The target was purine nucleoside phosphorylase.

Target sequence: MQYVLISACLLGHPVRYDGRSAPRDHEVLARWRDEGRIVPVCPEVAGGMPIPRPPAEIEPGADAAAVLGGRARVMAVSGEDATVPFVHGAQLALAAARERGIRIAVLKEGSPSCGSGYVYDGSFSGQRQPGVGVTAQLLADAGVRVFSEWQWTEAAACLARLEAGDGL

Starting minibinder: NKEDESDEFLEILYQQFKLYYNYYSKEQSDDEVAEKYLKNVKKILSEKEYKKLKKLIKEYIKEQ

This is the structural model for those sequences.
């Protein structure tokens, strides 16, 4: 049985920076809960950040690869440098994935940790840009397929293909 | 229901604590690691939930 790494906030738990959840009711999620295949992660909490916490963005003109490479920062709106807990949280999420042989993840879209299609541009103005969060980038670098909460069906199709290949 | 959802939330926070502990216990005492993590999540927990999580964390540390 293949396990799936899932952002804890998508499970209805208040782990977001503002202490809210981001639940997505979906048939795939319900099925995977029933099958006991979900491994929940909140990289920011695992990396040592509080709930609630100031919102953070990758600094302007940078990307997650630069953050992971020590060339850029993740900054809180308060002016605090949050780079270390974001990088540590990403590393811990990867370690959790490796422990279970996880090959797919479903992560919260738009997060500076978990975003997979876009992140915010570092201006704290609500402006989006194409990009990935620090955790999403690290997982992808390690060969984990990363989906957002807008892509449950695609994630399920990917998982089914992986399991069919294992059973051949 | 609400108690089952609370226990699920505590289990998730406990799982995140285990990841946190594995990393930070190399640099801090067990008491410091537990205290800092519990402080990080205290605001979103009821007193009953906080006590339950603290017990889970203390038991985990004892087994390490």
């Amino acid at each position: 049985m293949q396990y799936v790494l899932i952002s804890a906030c998508l499970l209805g738990h208040p782990v977001r920076y503002d202490g809210r959840s981001a639940p997505r009711d979906h048939e795939v999620l319900a099925r995977w809960r029933d099958e006991g295949r979900i491994v929940p992660v909140c990289p920011e909490v695992a990396g040592g950040m509080p709930i609630p916490r100031p919102p953070a963005e990758i600094e302007p003109g940078a990307d997650a690869a630069a953050v992971l490479g020590g060339r850029a920062r993740v900054m809180a709106v308060s002016g605090e440098d949050a780079t270390v807990p974001f990088v540590h949280g990403a590393q811990l999420a990867l370690a959790a994935a490796r422990e279970r042989g996880i090959r797919i993840a479903v992560l919260k879209e738009g997060s500076p940790s978990c975003g997979s299609g876009y992140v915010y541009d570092g201006s704290f103005s609500g402006q989006r840009q194409p990009g990935v969060g620090v955790t999403a980038q690290l997982l992808a670098d390690a060969g984990v397929r990363v989906f957002s909460e807008w892509q449950w069906t695609e994630a399920a199709a990917c998982l089914a293909r992986l399991e069919a290949g294992d059973g051949l | 229901n609400k108690e089952d959802e609370s226990d699920e939330f505590l289990e998730i926070l406990y799982q995140q604590f285990k990841l946190y502990y594995n990393y930070y216990s190399k640099e801090q005492s067990d008491d410091e690691v537990a205290e800092k993590y519990l402080k990080n999540v205290k605001k979103i927990l009821s007193e009953k939930e906080y006590k339950k999580l603290k017990k889970l964390i203390k038991e985990y540390i004892k087994e390490q």

Every structure and every effect described here came from computational prediction, and none was measured.

The first step was I12H, in the binder's first helix, where the isoleucine rested against the target's H13 and P40. The variant scored far below the starting design, which remained the reference. It could not be placed reliably on the target, perhaps because a polar imidazole suited this spot less well than a hydrocarbon side chain.

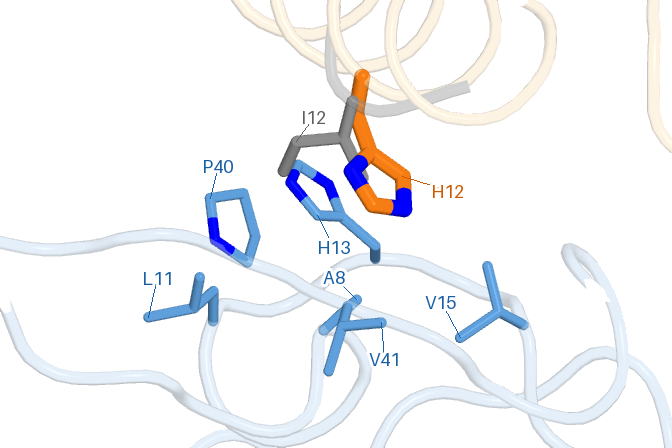
I12H near target H13 and P40, with the old side chain in gray, the new one in orange and target residues in blue. These views use one predicted model apiece and draw its polar contacts as dashes; the text counts only contacts that most of the models share.

Next came Q16N. The binder's glutamine hydrogen-bonded to the backbone of target P40 and C42 and lay against V41 and A46. Predicted affinity decreased sharply. Asparagine retained only C42 and A46, and binder L19 and Y20 lost A46, although F9 gained target V15. An amide one carbon shorter probably could not span the same stretch of backbone.

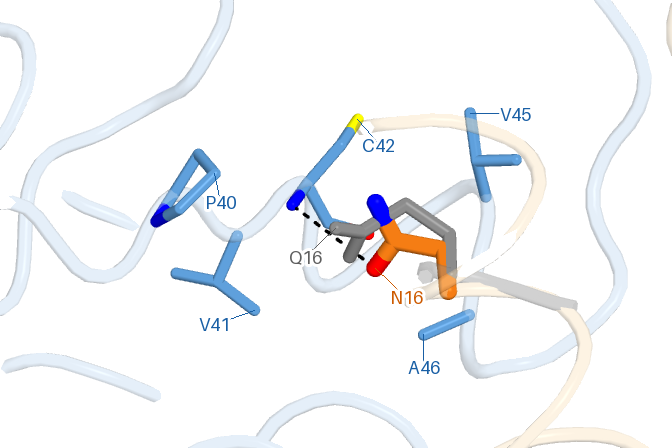
Q16N beside target P40, V41, C42 and A46.

Step three was E8S/N40D. Binder E8 touched target H13 and formed a salt bridge with R33. N40, in the binder's second helix, hydrogen-bonded to the backbone of target G48, leaned on M49 and P50, and shared a main-chain hydrogen bond with I51. The pair scored far below the reference, and no dependable binding mode emerged. Aspartate lacks the amide's hydrogen-bond donor, which may have mattered, but so may the loss of the glutamate.

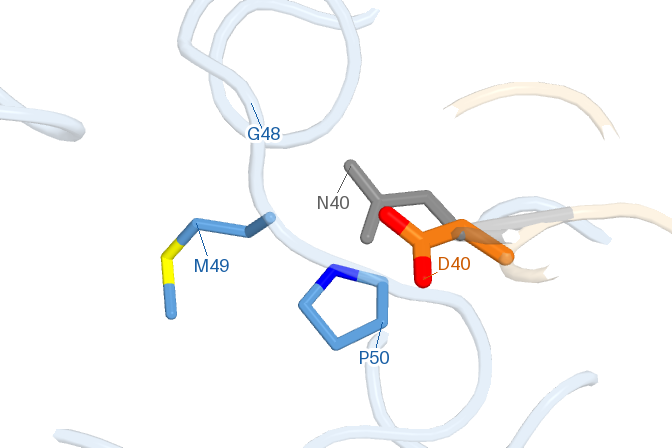
N40D with target G48, M49 and P50.

L19V shortened a first-helix leucine that sat against target A46, L92 and A96. The result was a large decrease in predicted affinity, with the binder's placement left uncertain. Valine may have been too short for this hydrophobic patch, and its beta branch also makes it a poorer helix former.

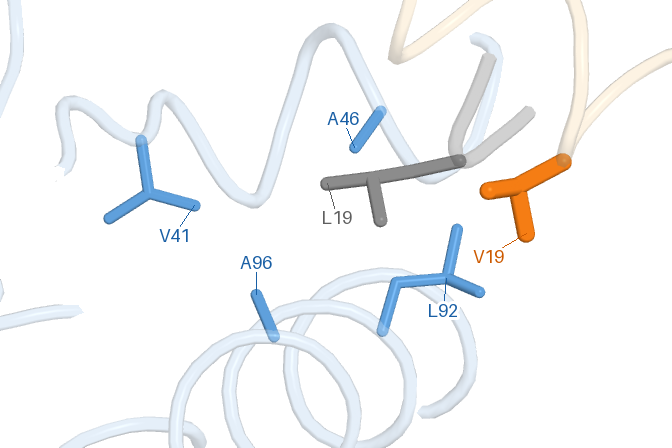
L19V among target V41, A46, L92 and A96.

F9N/N40Y replaced the binder ring lying on target H13 and P14, along with the asparagine that held the target's G48 to I51 loop. This design scored far below the reference and gave no trustworthy complex. Lost aromatic packing and crowding at the loop were both plausible causes, but could not be separated.

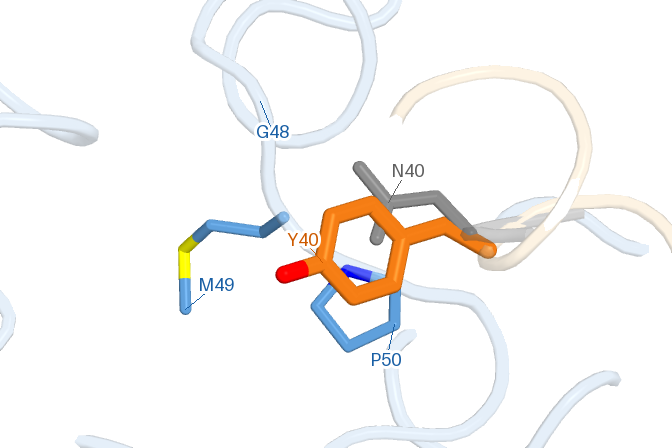
N40Y, overlaid on the reference pose, near target G48, M49 and P50.

In Q16V/K43R, the mutations fell on the glutamine bonded to target P40 and C42 and on a binder loop lysine touching target P52. Predicted affinity decreased. R43 kept P52, while V16 met target V45 and A46 without hydrogen bonds. Again binder L19 and Y20 lost A46, and F9 gained V15. Losing the amide probably hurt, though the contacts did not explain why Q16N had cost more.

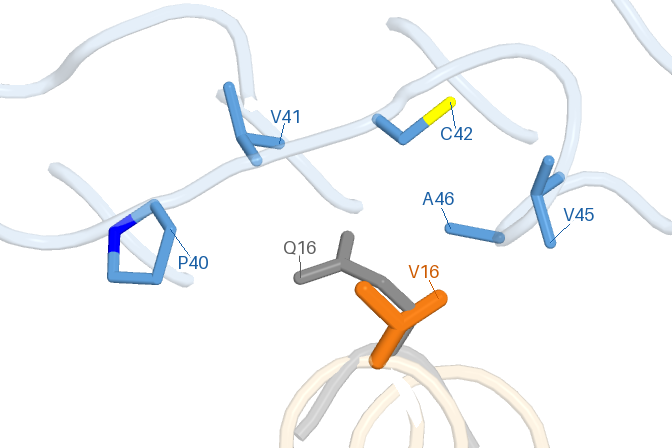
Q16V beside target P40, C42, V45 and A46.

Step seven, I12F, returned to the isoleucine on target H13 and P40. It scored above the starting design and became the reference. Phenylalanine kept both partners and also reached target A8, V41 and C42, while binder F9 gained V15 and Y24 settled against H88. The larger nonpolar ring apparently filled the site well enough to outweigh some losses: binder E8 gave up its H13 packing and R33 salt bridge, and Q16 its bond to P40.

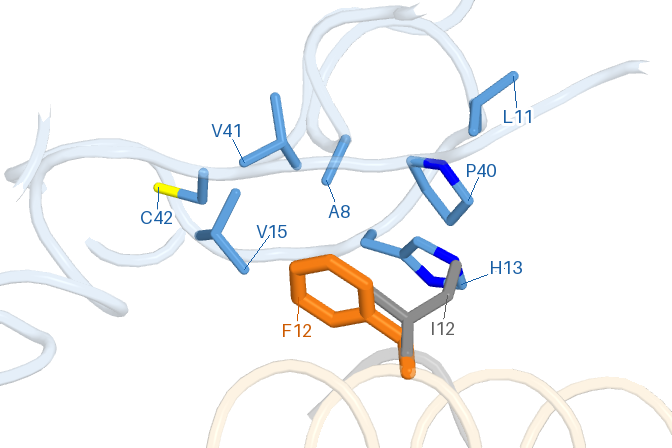
I12F among target A8, H13, P40, V41 and C42.

With F12 in place, I44V trimmed a binder loop residue that touched target I51. Predicted affinity was essentially unchanged, and the mutation was not kept. Valine still reached I51, so the extra methyl group seemed to add little.

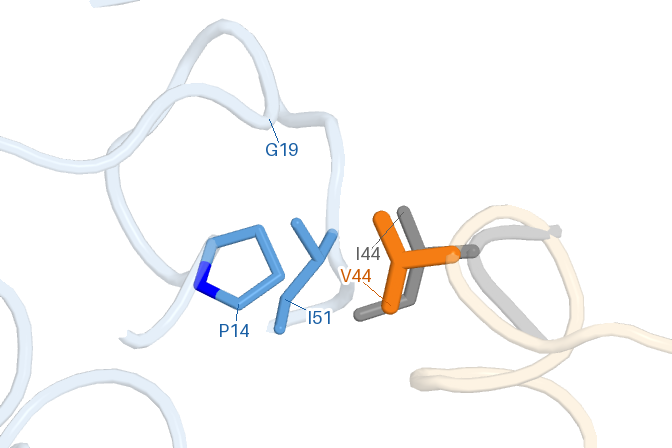
I44V near target P14, G19 and I51.

Then came E8G/L19Y. By now binder E8 only grazed target H13, and L19 rested on A96. The variant scored below the reference. G8 remained marginal, while Y19 contacted target L92 and A96 and hydrogen-bonded to E99, and binder Q16 lost V41. The bulky tyrosine may have displaced the helix, or glycine may have destabilized it.

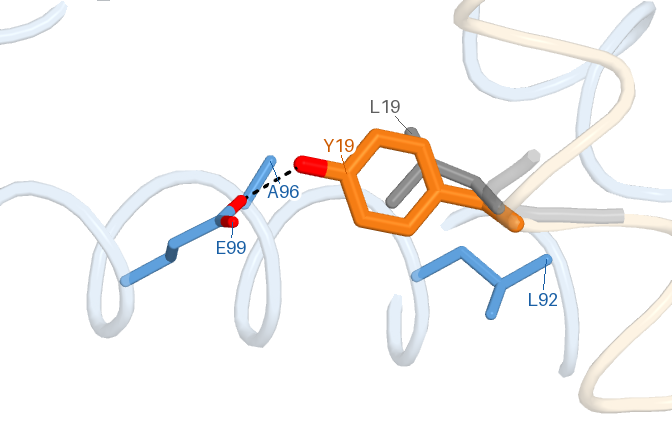
L19Y with target L92, A96 and E99.

Y24H altered a first-helix tyrosine that lay against target G47 and H88, hydrogen-bonding to the G47 backbone and to H88. It scored about level with the reference, which stayed as it was. Histidine made no lasting contact, and binder Y23 lost its bond to H88 while gaining target A95. The contacts did not explain why so much could be lost so cheaply.

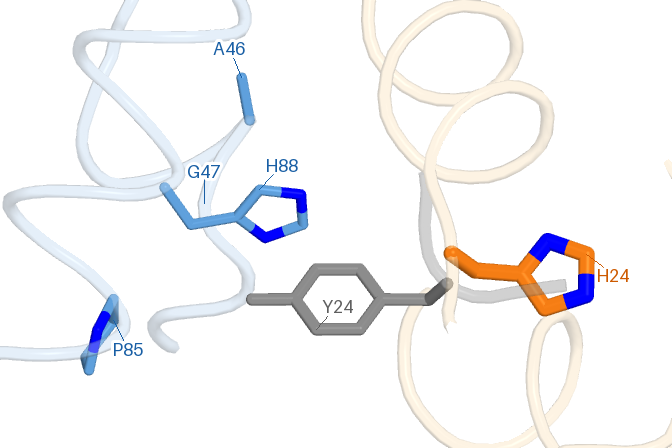
Y24H near target G47 and H88.

E8K reversed the charge of the binder glutamate that skimmed target H13. Predicted affinity hardly moved, and E8 was retained. Lysine was just as peripheral, although binder Q16 regained its bond to the P40 backbone. With the salt bridge already gone, charge here appeared to matter little.

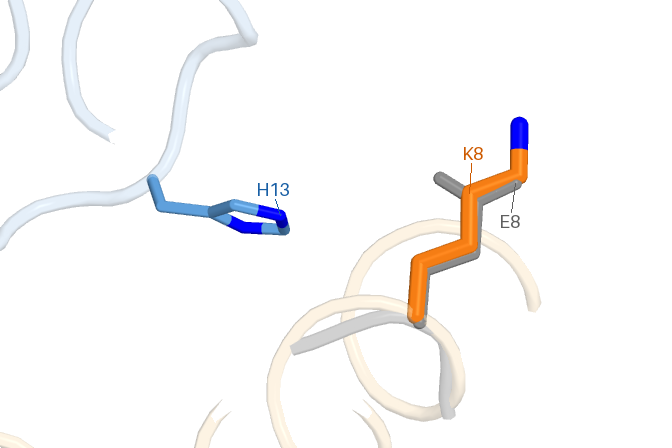
E8K beside target H13.

Step twelve, L19Q/K43R, changed the binder residues resting on target A96 and P52, respectively. The combination scored below the reference. R43 preserved its contact, whereas Q19 traded packing for a hydrogen bond to the backbone of target L92, and binder Q16 shifted from V41 to A46. A polar amide on a hydrophobic patch was the likelier problem, though K43R was never tested alone.

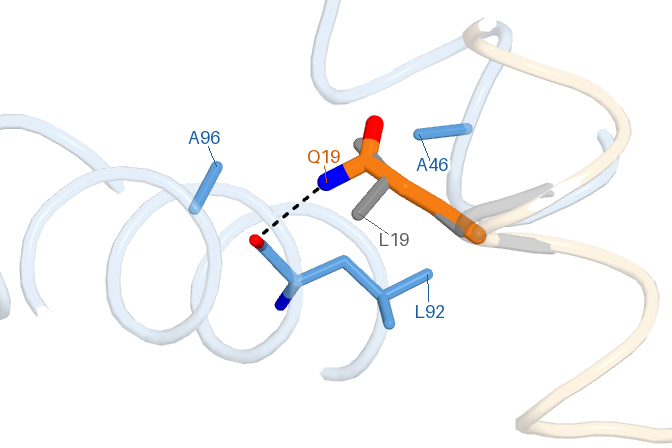
L19Q with target A46, L92 and A96.

F12M/L19P exchanged the ring nestled among target A8, H13 and P40 to C42, together with the leucine on A96. Predicted affinity decreased steeply. M12 reached only A8 and P40, and P19 touched L92. Along the binder helix, Q16 lost V41, Y23 lost L92, and Y24 no longer packed against G47. That spread suggested distortion by proline, on top of a less completely filled site around M12.

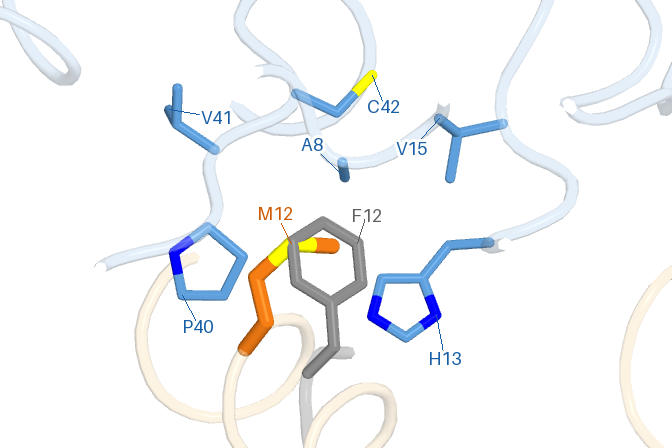
F12M among target A8, H13, P40, V41 and C42.

Y20A/Y23L replaced two first-helix tyrosines. Y20 lay over target G47 and G48, while Y23 hydrogen-bonded to H88 and Q91 and leaned on H88 and L92. Predicted affinity increased, and both mutations joined F12 in the reference. A20 only brushed target A46 and L92, and L23 kept the packing without the hydrogen bonds. Less bulk may have let the helix sit more comfortably, but neither mutation could be credited alone.

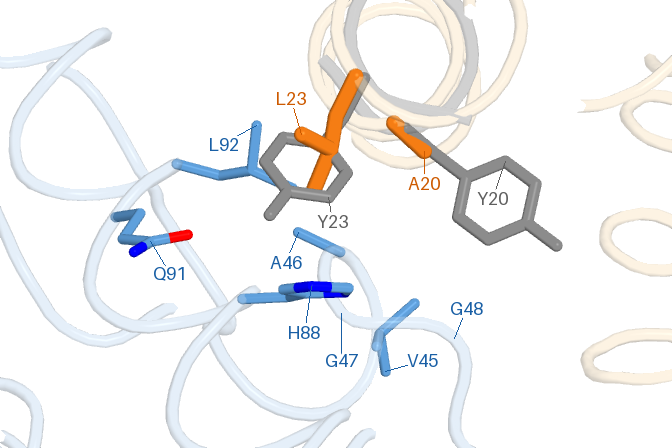
Y20A/Y23L near target A46, G47, G48, H88, Q91 and L92.

The next step, F12N/N40Q, involved the binder ring beside target P40 to C42 and the asparagine bonded to the backbone of G48 and I51. It scored far below the reference, and the binder had no well-defined position. A small polar residue at 12 probably sacrificed hydrophobic packing, echoing I12H, and the longer amide at 40 may have fitted the loop poorly.

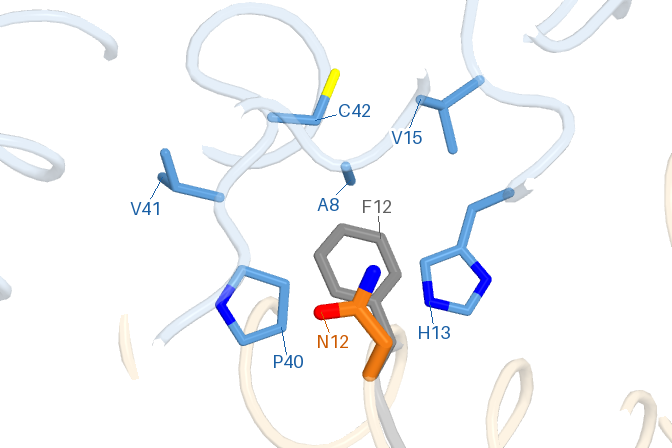
F12N, overlaid on the reference pose, among target A8, H13, P40, V41 and C42.

L23T/N40M changed the leucine on target H88 and L92 and that same asparagine. Here predicted affinity decreased. T23 scarcely reached its partners. M40 lay against target V45, G48, M49 and P50 and kept the main-chain bond to I51, but not the bond to G48. Binder Y24 lost G47 and Y37 lost V45, while L19 gained L92. Either the reduced packing at 23 or the missing amide could have been responsible.

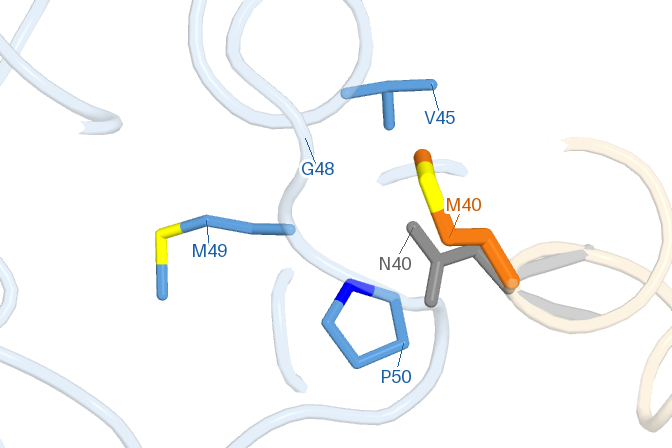
N40M with target V45, G48, M49 and P50.

In N22T/Y37F, the binder's asparagine had no persistent target partner, and its second-helix tyrosine touched target V45. The variant scored above the reference and replaced it. F37 stayed on V45 and T22 just grazed L92, while binder L19 gained packing against L92 and A20 against A46. Dropping the hydroxyl may have suited the nonpolar valine, or the first helix may have seated better, but the two mutations were not separated.

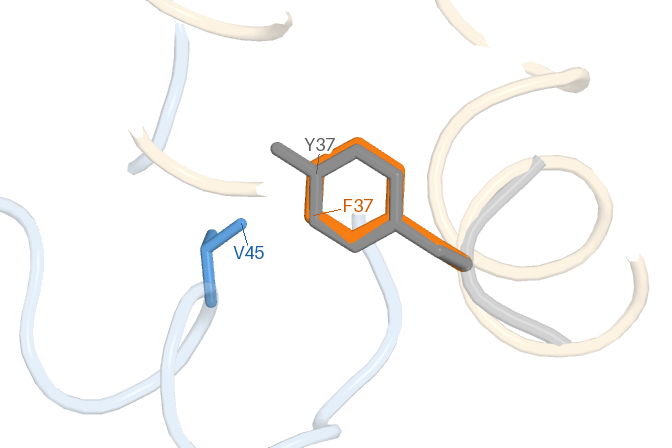
Y37F beside target V45.

Q15E/K39E put a negative charge on each of the first two binder helices, at positions with no stable target contact in the reference. Predicted affinity stayed about the same, and neither mutation was kept. The glutamates did not engage the target either, which probably explained the indifference.

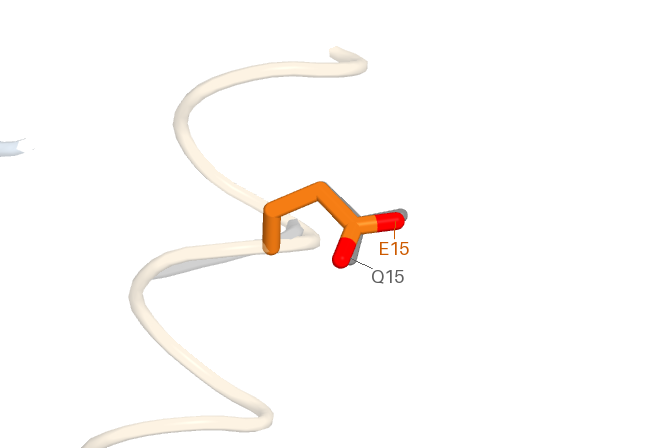
Q15E, with no target residue close enough to be drawn.

The best design therefore carried I12F/Y20A/N22T/Y23L/Y37F. It scored far above the start, and its interface was predicted with confidence.

Final sequence: NKEDESDEFLEFLYQQFKLAYTLYSKEQSDDEVAEKFLKNVKKILSEKEYKKLKKLIKEYIKEQ

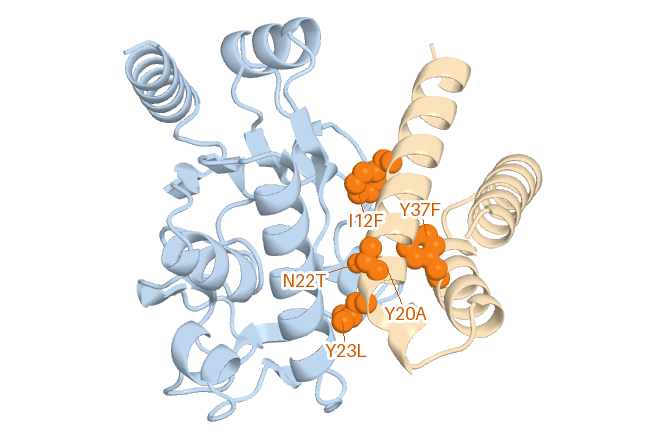
The whole final complex, with the target in pale blue, the binder in pale orange and the side chains that differ from the start as orange spheres.

Taken together, the predictions favored nonpolar packing around two amides bonded to the target's backbone. The clearest gain was phenylalanine at binder position 12, against target A8, H13 and P40 to C42, with binder F9 alongside on H13 to V15. Binder Q16 bonded to the backbone of P40 and C42, and leucine at 19 suited target L92 and A96. Binder N40 held the G48 to I51 loop, and every replacement scored lower, though always with a second mutation. Also judged only in pairs, the predictions favored alanine at 20 near target A46, leucine at 23 on H88 and L92, and phenylalanine at 37 on V45.

Binder positions 8, 15, 24, 39 and 44 each tolerated a change once F12 was present. The choices to avoid, by these predictions, were polar residues at 12, shorter side chains at 16, and exchanging L19 for something smaller, more polar or helix-breaking, even where the replacement offered a new hydrogen bond.